Editing a minibinder against a bacterial primase domain

The target is a bacterial RepB-like DNA primase domain-containing protein.

Target sequence: MDDRGFFLTLQAIRKQLAAMPCELYLVRLIHYQTRKAFPGERLWTAQQLGSAATVRFLRARNREGCDVYLQPFLGDQNAGYILLDLDRAEPEVIAAMRARGHDPCVVLQTSPGRRLQAWIRLSIAPLEPAVATAASQLLASAYGGDPASTDWRHLGRLAGFTNQKPARRTHAGYAPWVKVIETTPGLAPQAQALLRSARAWASSRQFPNTTLQPSAPVALAASVAMEIYQDCMQRWHIRDRFPHPDWSIVDLWVARRLLSQRWTPAQVHEILRLASPQFPRRHGNPDDYLRRTVAHAAFPYPRPPVCAAHAPASSRREDATTRSNSTGGRYPSAECSRFWL

Starting binder sequence: SVLAEYLRLLRDSPDADSPEFEENVERLIAGYNYFKGYIDEYYGDDPDVDKSPEGIRNRELQFIYMAIFQIELEDPGVDLSEFEKKFDELRAQ

Structure prediction before any mutation:
């Protein structure tokens, strides 16, 4: 009983790691109820992670309610692997990826249904965080991946363990196993084209921290600044919708709106200084905060470049399912999956 | 994630199949990731950030809402009524 489950877990781990080779792997254990990580940092080689002692340790924590996560680890850079989290995968999405040269090296089924995770290797050499994040965003856009899971160091599930999320339990009460569905070791055939797009996208997002310098003092009464700030918030009823907002997010919204209304950066800086609730709050350098916020708000709002393998959906009709069912409906559906579905 | 749930709600919109609606969904996702990436990079260690499950959900809702505002700022004539309606539905959950 335990011997069979242990053997199957060991085989699954070794199969996954062989298809996505890396010198070190970061493993995290996150309890389904508390959402807290089990203490300690676990950096293992493939041999260590695939050892009997490690697998017994991980299986024990998994039975206690911890989900088991993995990331190929290379310190402050990406090891060349991108996670695509397909929470409700389009039918044939993996085939579509292969047809466009974005072949995953590993595909996992994380729970029953069309809940997949795909690892794509784009580089043997390290990738800069901004480039890896951009590549992840392009892939998620192209194939309907979870856009909230596109950071350069995102954790994916380790195969051979049970998914402990209560919403994923079967009707028989079992926690489903995370399974290796497909492996194809090596670089995606179109990795370099995707990386060129990702580098272009990442470069367009680099903001100077101090590009916008006040040119002259702005004389503005605090009561006027408050009125202006509150008028921005009233447009979308921010206080009613968010009783306890993160004010750094609201400040960014207000700054972009005021710039669109042709207030100068110096005026926006002063409006935020005078009117942002509880400012300076706990910012250690309030002047730097204001400069960075206004500089970021003044930067053109970029859209991701169209990936070479991602066809526009304009006439393509959707297969009904990912989407929303795609639907099918309406888009050109045919070949290209709707990225947001 | 909260964004993935919002996108699923948007699929139920009567206009979900139109090219204009698809374009605005792409703009929403780009805006969400743009603002989330900046805020997480520069203010993620802010001691005022609520890291509870409720605080994380609140921030993710704010990123969605900011992305809707950003579409309006870029294109004031766009009909965002379905985006607002589905946002309120999401927030009520």
């Amino acid at each position: 009983m335990d011997d069979r489950g242990f053997f199957l877990t060991l085989q699954a781990i070794r199969k996954q790691l062989a298809a996505m080779p890396c010198e070190l792997y970061l493993v995290r254990l996150i309890h389904y109820q508390t959402r807290k990580a089990f203490p300690g940092e676990r950096l293992w080689t493939a041999q260590q992670l695939g050892s009997a002692a490690t697998v017994r340790f991980l299986r024990a924590r998994n039975r206690e309610g911890c989900d088991v996560y993995l990331q190929p680890f290379l310190g402050d850079q990406n090891a060349g692997y991108i996670l695509l989290d397909l929470d409700r995968a389009e039918p044939e999405v993996i085939a579509a990826m292969r047809a466009r040269g974005h072949d995953p090296c590993v595909v996992l089924q994380t729970s029953p249904g069309r809940r997949l995770q795909a690892w794509i290797r784009l580089s043997i050499a390290p990738l800069e965080p901004a480039v890896a994040t951009a590549a992840s965003q392009l892939l998620a856009s192209a194939y309907g991946g979870d856009p909230a899971s596109t950071d350069w160091r995102h954790l994916g599930r380790l195969a051979g363990f049970t998914n402990q999320k209560p919403a994923r339990r079967t009707h028989a009460g079992y926690a489903p196993w995370v399974k290796v569905i497909e492996t194809t070791p090596g670089l995606a055939p179109q990795a370099q084209a995707l990386l060129r797009s990702a580098r272009a996208w990442a470069s367009s997002r680099q903001f100077p921290n101090t590009t916008l310098q006040p040119s002259a003092p702005v004389a503005l009464a605090a009561s006027v600044a408050m009125e202006i700030y509150q008028d921005c918030m009233q447009r979308w009823h921010i206080r009613d919708r968010f009783p306890h907002p993160d004010w750094s997010i609201v400040d960014l919204w207000v700054a972009r709106r005021l710039l669109s209304q042709r207030w100068t950066p110096a005026q926006v800086h002063e409006i935020l200084r005078l009117a942002s609730p509880q400012f300076p709050r706990r910012h250690g350098n309030p002047d730097d905060y204001l400069r960075r916020t206004v500089a970021h708000a003044a930067f053109p709002y970029p859209r991701p470049p169209v990936c070479a393998a991602h066809a526009p959906a304009s006439s393509r009709r959707e297969d009904a399912t990912t989407r929303s069912n795609s639907t099918g409906g309406r888009y050109p559906s045919a070949e290209c999956s709707r990225f947001w579905l | 994630s909260v964004l993935a749930e919002y996108l699923r709600l948007l699929r139920d919109s009567p206009d979900a199949d139109s090219p204009e609606f698809e374009e605005n969904v792409e703009r929403l996702i780009a805006g969400y990731n743009y603002f989330k990436g900046y805020i997480d990079e520069y203010y993620g260690d802010d001691p005022d950030v609520d890291k509870s499950p409720e605080g994380i959900r609140n921030r993710e809702l704010q990123f969605i809402y900011m992305a809707i505002f950003q579409i309006e700022l870029e294109d004031p004539g766009v009909d965002l009524s379905e985006f607002e309606k589905k946002f309120d539905e999401l927030r009520a959950q």

All structures and outcomes here are computed predictions, not measurements, and real binding may differ.

Trial 1 changes V to E at position 25 and Q to Y at position 62. Binder V25 rests on target W340, while Q62 lies against target F242, P245, D246 and I249 and hydrogen bonds to the D246 backbone. If these edits are made, the binder is predicted to bind far worse. E25 finds no lasting partner, Y62 loses the hydrogen bond, and the binder shifts. Replacing a nonpolar contact with a charge may be costly, though the edits cannot be separated. The starting design remains the parent sequence.

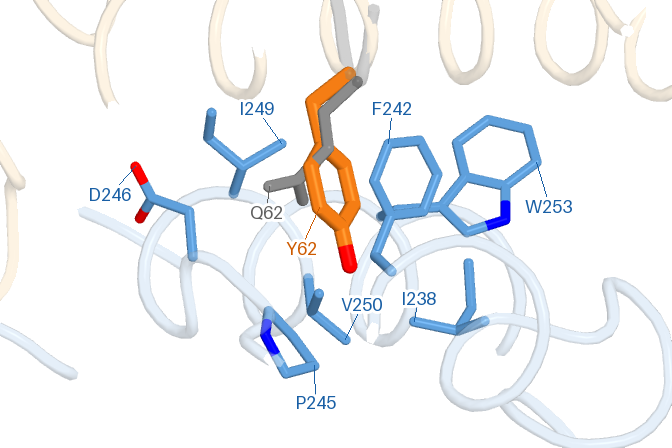
Q to Y at position 62, with the old side chain gray, the new one orange, and target residues including F242, D246 and I249 blue. In every panel, a dashed line is a polar contact in that particular model; the text goes by what most predictions agree on, which may be fewer bonds.

Trial 2 changes P to E at position 19 and A to F at position 30. Only the alanine touches the target, at P304. The pair leaves the design a stronger predicted binder and enters the parent sequence. Binder E19 stays free, while F30 reaches target W201, R205, Y301, P302 and P304, so broader packing is the likelier cause.

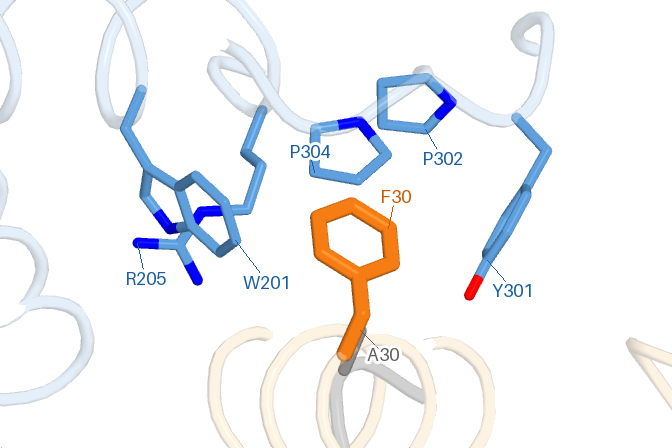
A to F at position 30, with target W201, R205, Y301, P302 and P304.

Trial 3 changes Q to W at position 62 and Y to W at position 65. Binder Q62 bonds to the target D246 backbone, and Y65 to target R241 and the W236 backbone. Predicted binding moves in neither direction, and the parent sequence stands. The binder shifts, and both tryptophans meet target I238, F242 and W253. Added packing may offset the lost hydrogen bonds.

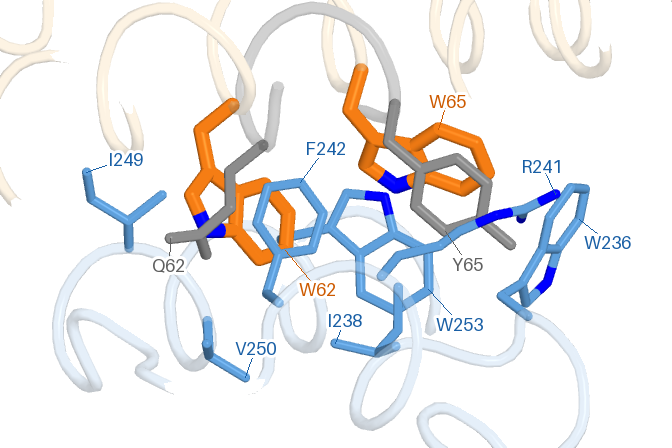
Q to W at position 62 and Y to W at position 65, with target I238, F242 and W253.

Trial 4 changes F to A at position 69, where the ring touches target W236, W253 and R257. Once this edit is made, the binder is expected to bind more tightly, and the variant becomes the parent sequence. Alanine still touches both tryptophans, and binder Y34 gains contacts with target L252, R256 and the H296 backbone. Less bulk probably lets the helices settle more comfortably.

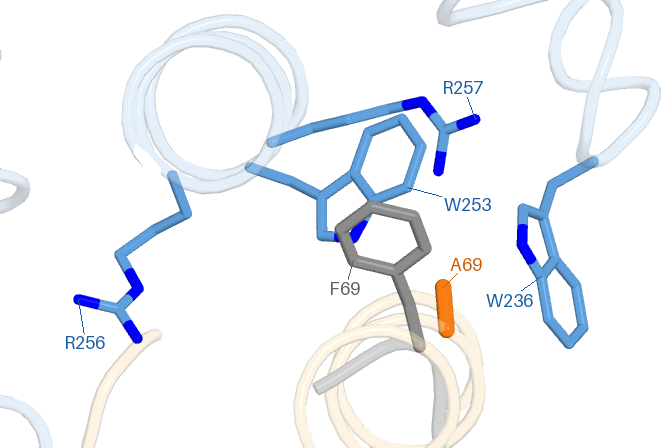
F to A at position 69, with target W236, W253 and R257.

Trial 5 changes F to L at position 30 and E to L at position 72. Binder F30 covers target Y301, P302 and P304, while E72 touches target W236 and forms salt bridges with R235 and R257. If these edits are introduced, binding is predicted to weaken, so neither is kept. L30 gains target W201 and R303 but leaves Y301, and L72 retains only its packing against W236. Either loss could matter.

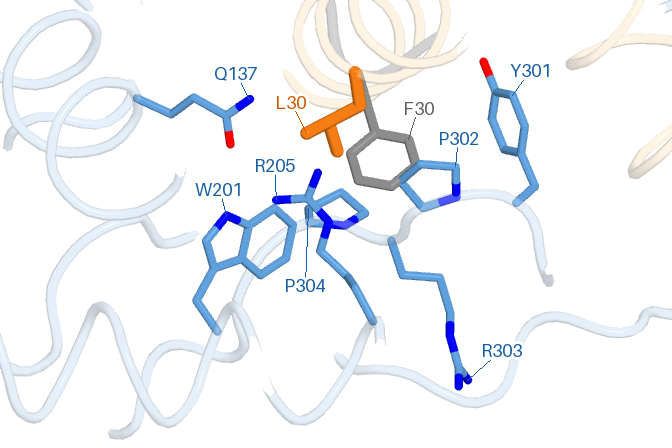
F to L at position 30, with target W201, Y301, P302 and P304.

Trial 6 changes A to R at position 4, which only grazes target D146. With this edit, the binder is predicted to bind about equally well, and the parent sequence stands. Arginine touches target L341 and pairs with D87, but a salt bridge may barely repay the cost of displacing water.

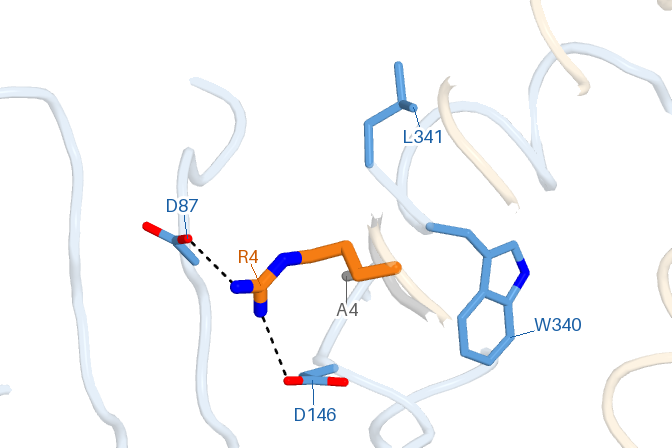
A to R at position 4, with target D87, D146 and L341.

Trial 7 changes E to R at position 41, which has no lasting contact, and E to D at position 72, which pairs with target R235 and R257. The edits leave an equally good predicted binder and are set aside. In a shifted pose, binder R41 pairs with target D87, while D72 loses its salt bridges. The effects may cancel, or both may be small.

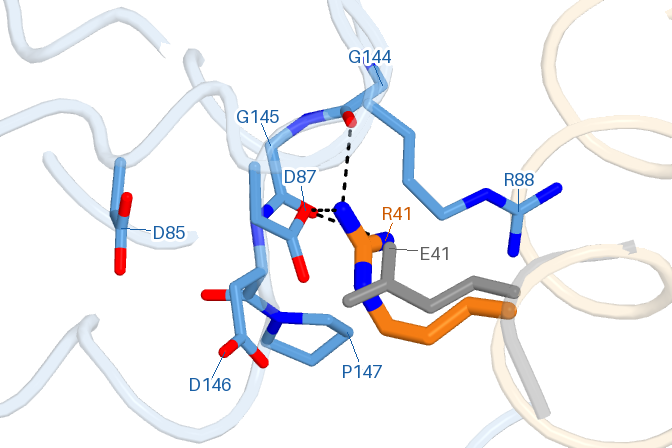
E to R at position 41, with the old binder laid onto the new pose, near target D87, G144 and D146.

Trial 8 changes E to K at position 22, which brushes target S333 and A334, and L to V at position 73, which touches target R256 and R257. Computed binding holds level, and the parent sequence is retained. Binder K22 is free and V73 keeps only R257, suggesting that the lost contacts contribute little.

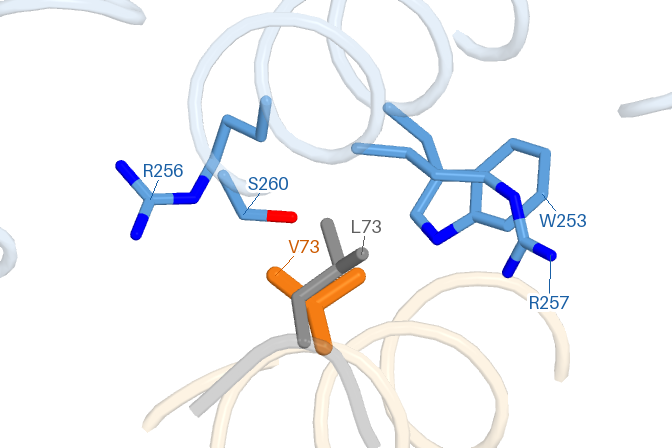
L to V at position 73, with target R256 and R257.

Trial 9 changes S to Q at position 18 and F to Y at position 21, neither of which consistently touches the target. With both in place, the binder is expected to bind as before, and neither is carried forward. Binder Y21 reaches target W340, but the pose shifts and other contacts disappear, perhaps offsetting the gain.

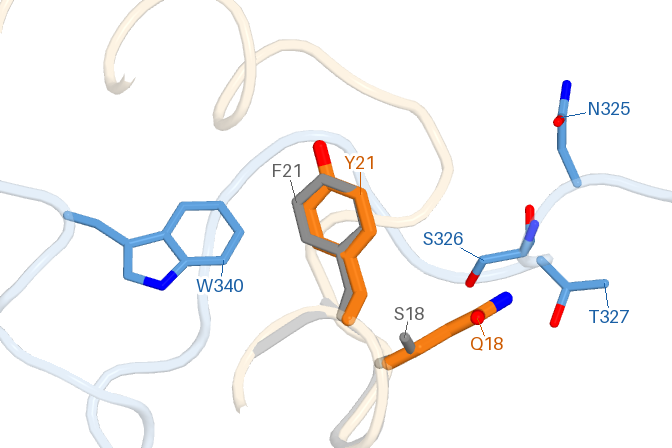
S to Q at position 18 and F to Y at position 21, with the old binder laid onto the new pose, near target S326 and W340.

Trial 10 changes D to W at position 48, beside target R282, and Q to N at position 62, against target F242, P245, D246 and I249. If these edits are introduced, predicted binding stays about the same, so the parent sequence stands. Binder W48 still touches R282, and N62 keeps F242, I249 and the backbone bond to D246, which may explain the tolerance.

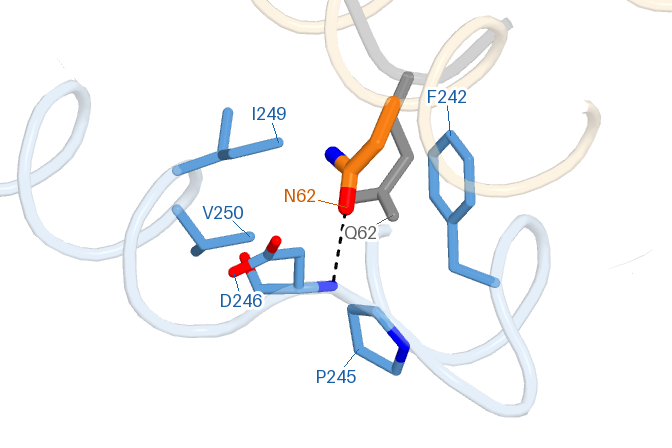
Q to N at position 62, with target F242, D246 and I249.

Trial 11 changes I to Y at position 39 and Y to L at position 65. Binder I39 touches target S248 and I249, while Y65 lies among target W236, I238, R241 and F242 and bonds to the W236 backbone. If these edits are made, the binder is predicted to bind better, and both join the parent sequence. Y39 keeps I249 and hydrogen bonds to target D246, L65 rests against W236 and R241, and binder Y38 gains a bond to target T293. The new bonds, a smaller nonpolar residue at 65, or both may help.

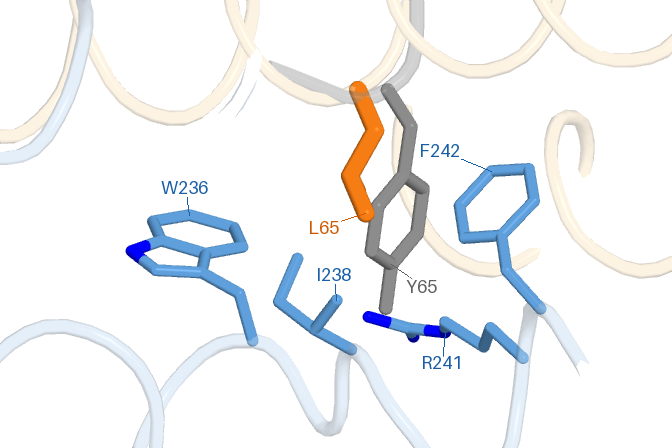
Y to L at position 65, with target W236, I238, R241 and F242.

Trial 12 changes E to S at position 26, which touches target S337, and P to Q at position 53, which now has no stable partner. The pair leaves the design about as good a predicted binder and is not kept. The pose shifts and neither new residue engages the target, so the S337 contact appears dispensable.

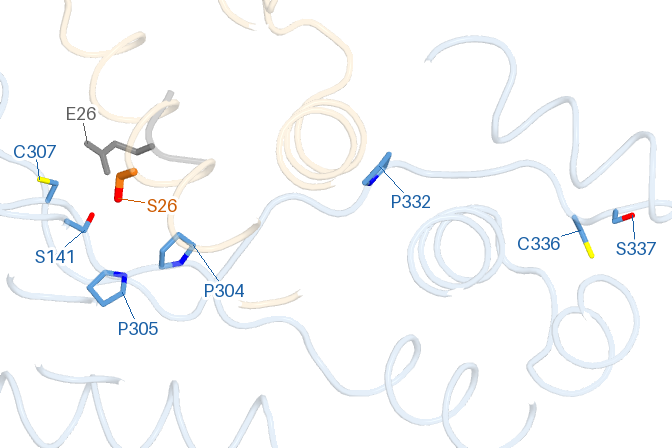
E to S at position 26, with target C336 and S337.

Trial 13 changes D to V at position 40, which is free of the target, and L to N at position 65, against target W236 and R241. Predicted binding moves downward, and the parent sequence stays. Binder V40 remains free, while N65 hydrogen bonds to R241 and the W236 backbone. The binder shifts, and its Y34 loses target L252 and the bond to H296. Since tyrosine, tryptophan and leucine all appear acceptable at 65, nonpolar surface probably matters more there than hydrogen bonding, although V40 may share the blame.

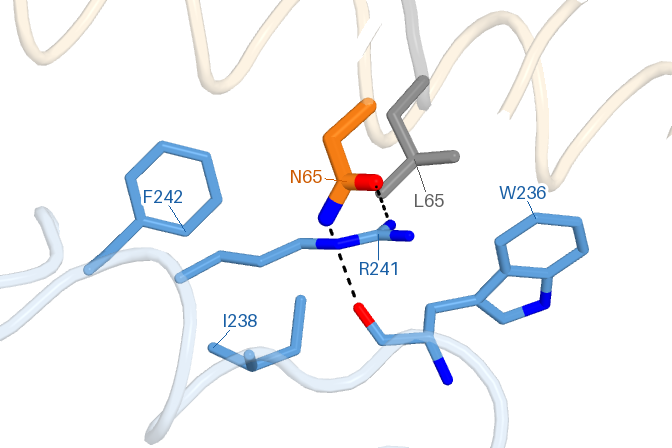
L to N at position 65, with target W236, R241 and F242.

Trial 14 changes D to N at position 48, beside target R282, and E to D at position 84, which pairs with target R235 and R241. Once edited, the binder is expected to bind as before, and the parent sequence is retained. Binder N48 keeps R282 and D84 keeps the R241 salt bridge, which may suffice.

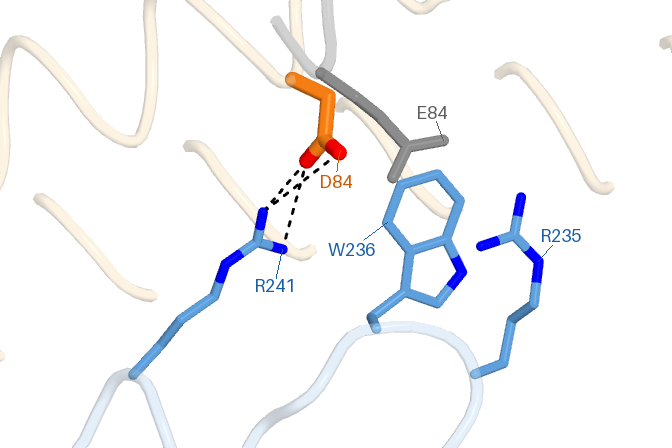
E to D at position 84, with target R235, W236 and R241.

Trial 15 changes E to Q at position 22 and N to E at position 33, both without a regular target partner. If these edits are introduced, modelled binding stays about the same, and neither is kept. The binder shifts and its E33 meets target P332, apparently too modest a contact to matter.

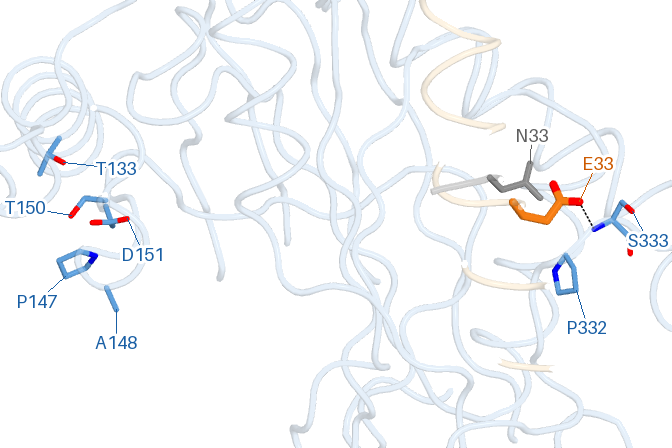
N to E at position 33, with target P147 and P332.

Trial 16 changes E to D at position 72, which pairs with target R235 and touches W236. With this edit, the binder is predicted to bind about equally well, and the parent sequence stands. The pose shifts, and aspartate keeps W236 but loses the salt bridge. As in trial 7, that pairing seems optional.

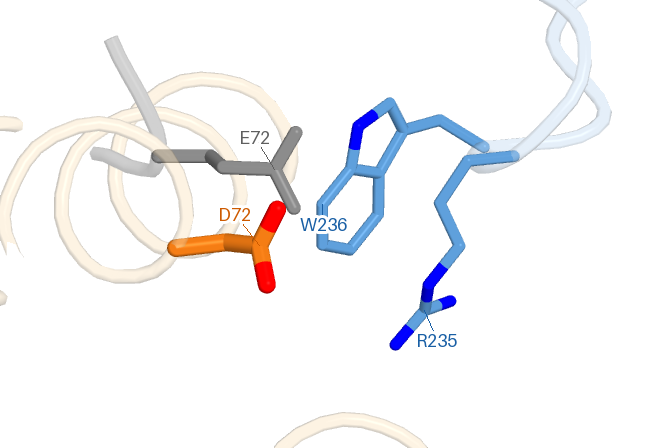
E to D at position 72, with target R235 and W236.

The best design comes from trial 11 and carries E19, F30, Y39, L65 and A69. It is predicted to bind far better than the starting design, with a confidently modelled interface.

Final binder sequence: SVLAEYLRLLRDSPDADSEEFEENVERLIFGYNYFKGYYDEYYGDDPDVDKSPEGIRNRELQFILMAIAQIELEDPGVDLSEFEKKFDELRAQ

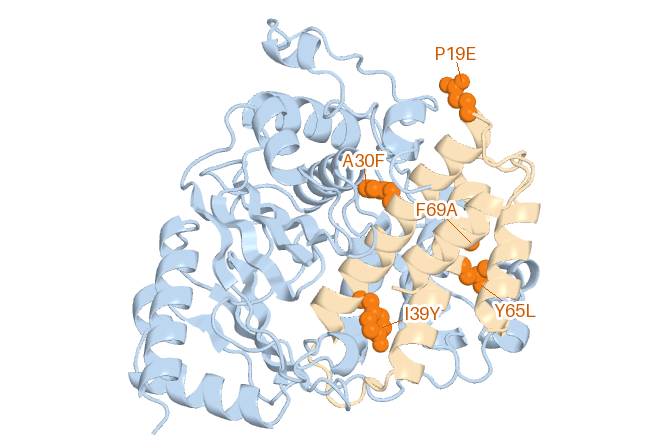
The final complex, with the target pale blue, the binder pale orange and the side chains that differ from the start as orange spheres.

The predictions favor an interface carried by the binder's second and third helices. On the second, they favor an aromatic ring at 30 against target Y301, P302 and P304, and tyrosine at 39 beside target D246. On the third, they favor a nonpolar side chain at 65 against target W236 and R241, and a small one at 69 against W236 and W253. Of these, only the benefit at 69 is isolated by a single edit. Binder Y34, F35, Y38, M66 and Q70 also line this surface but are untested, and an amide at 62 preserves the bond to the target D246 backbone.

The changes to avoid, each seen only in a pair, are glutamate at 25 with tyrosine at 62, leucines at 30 and 72, and asparagine at 65 with valine at 40. New salt bridges to target D87 bring no predicted gain, so well-fitted packing appears to count for more than added charge pairs.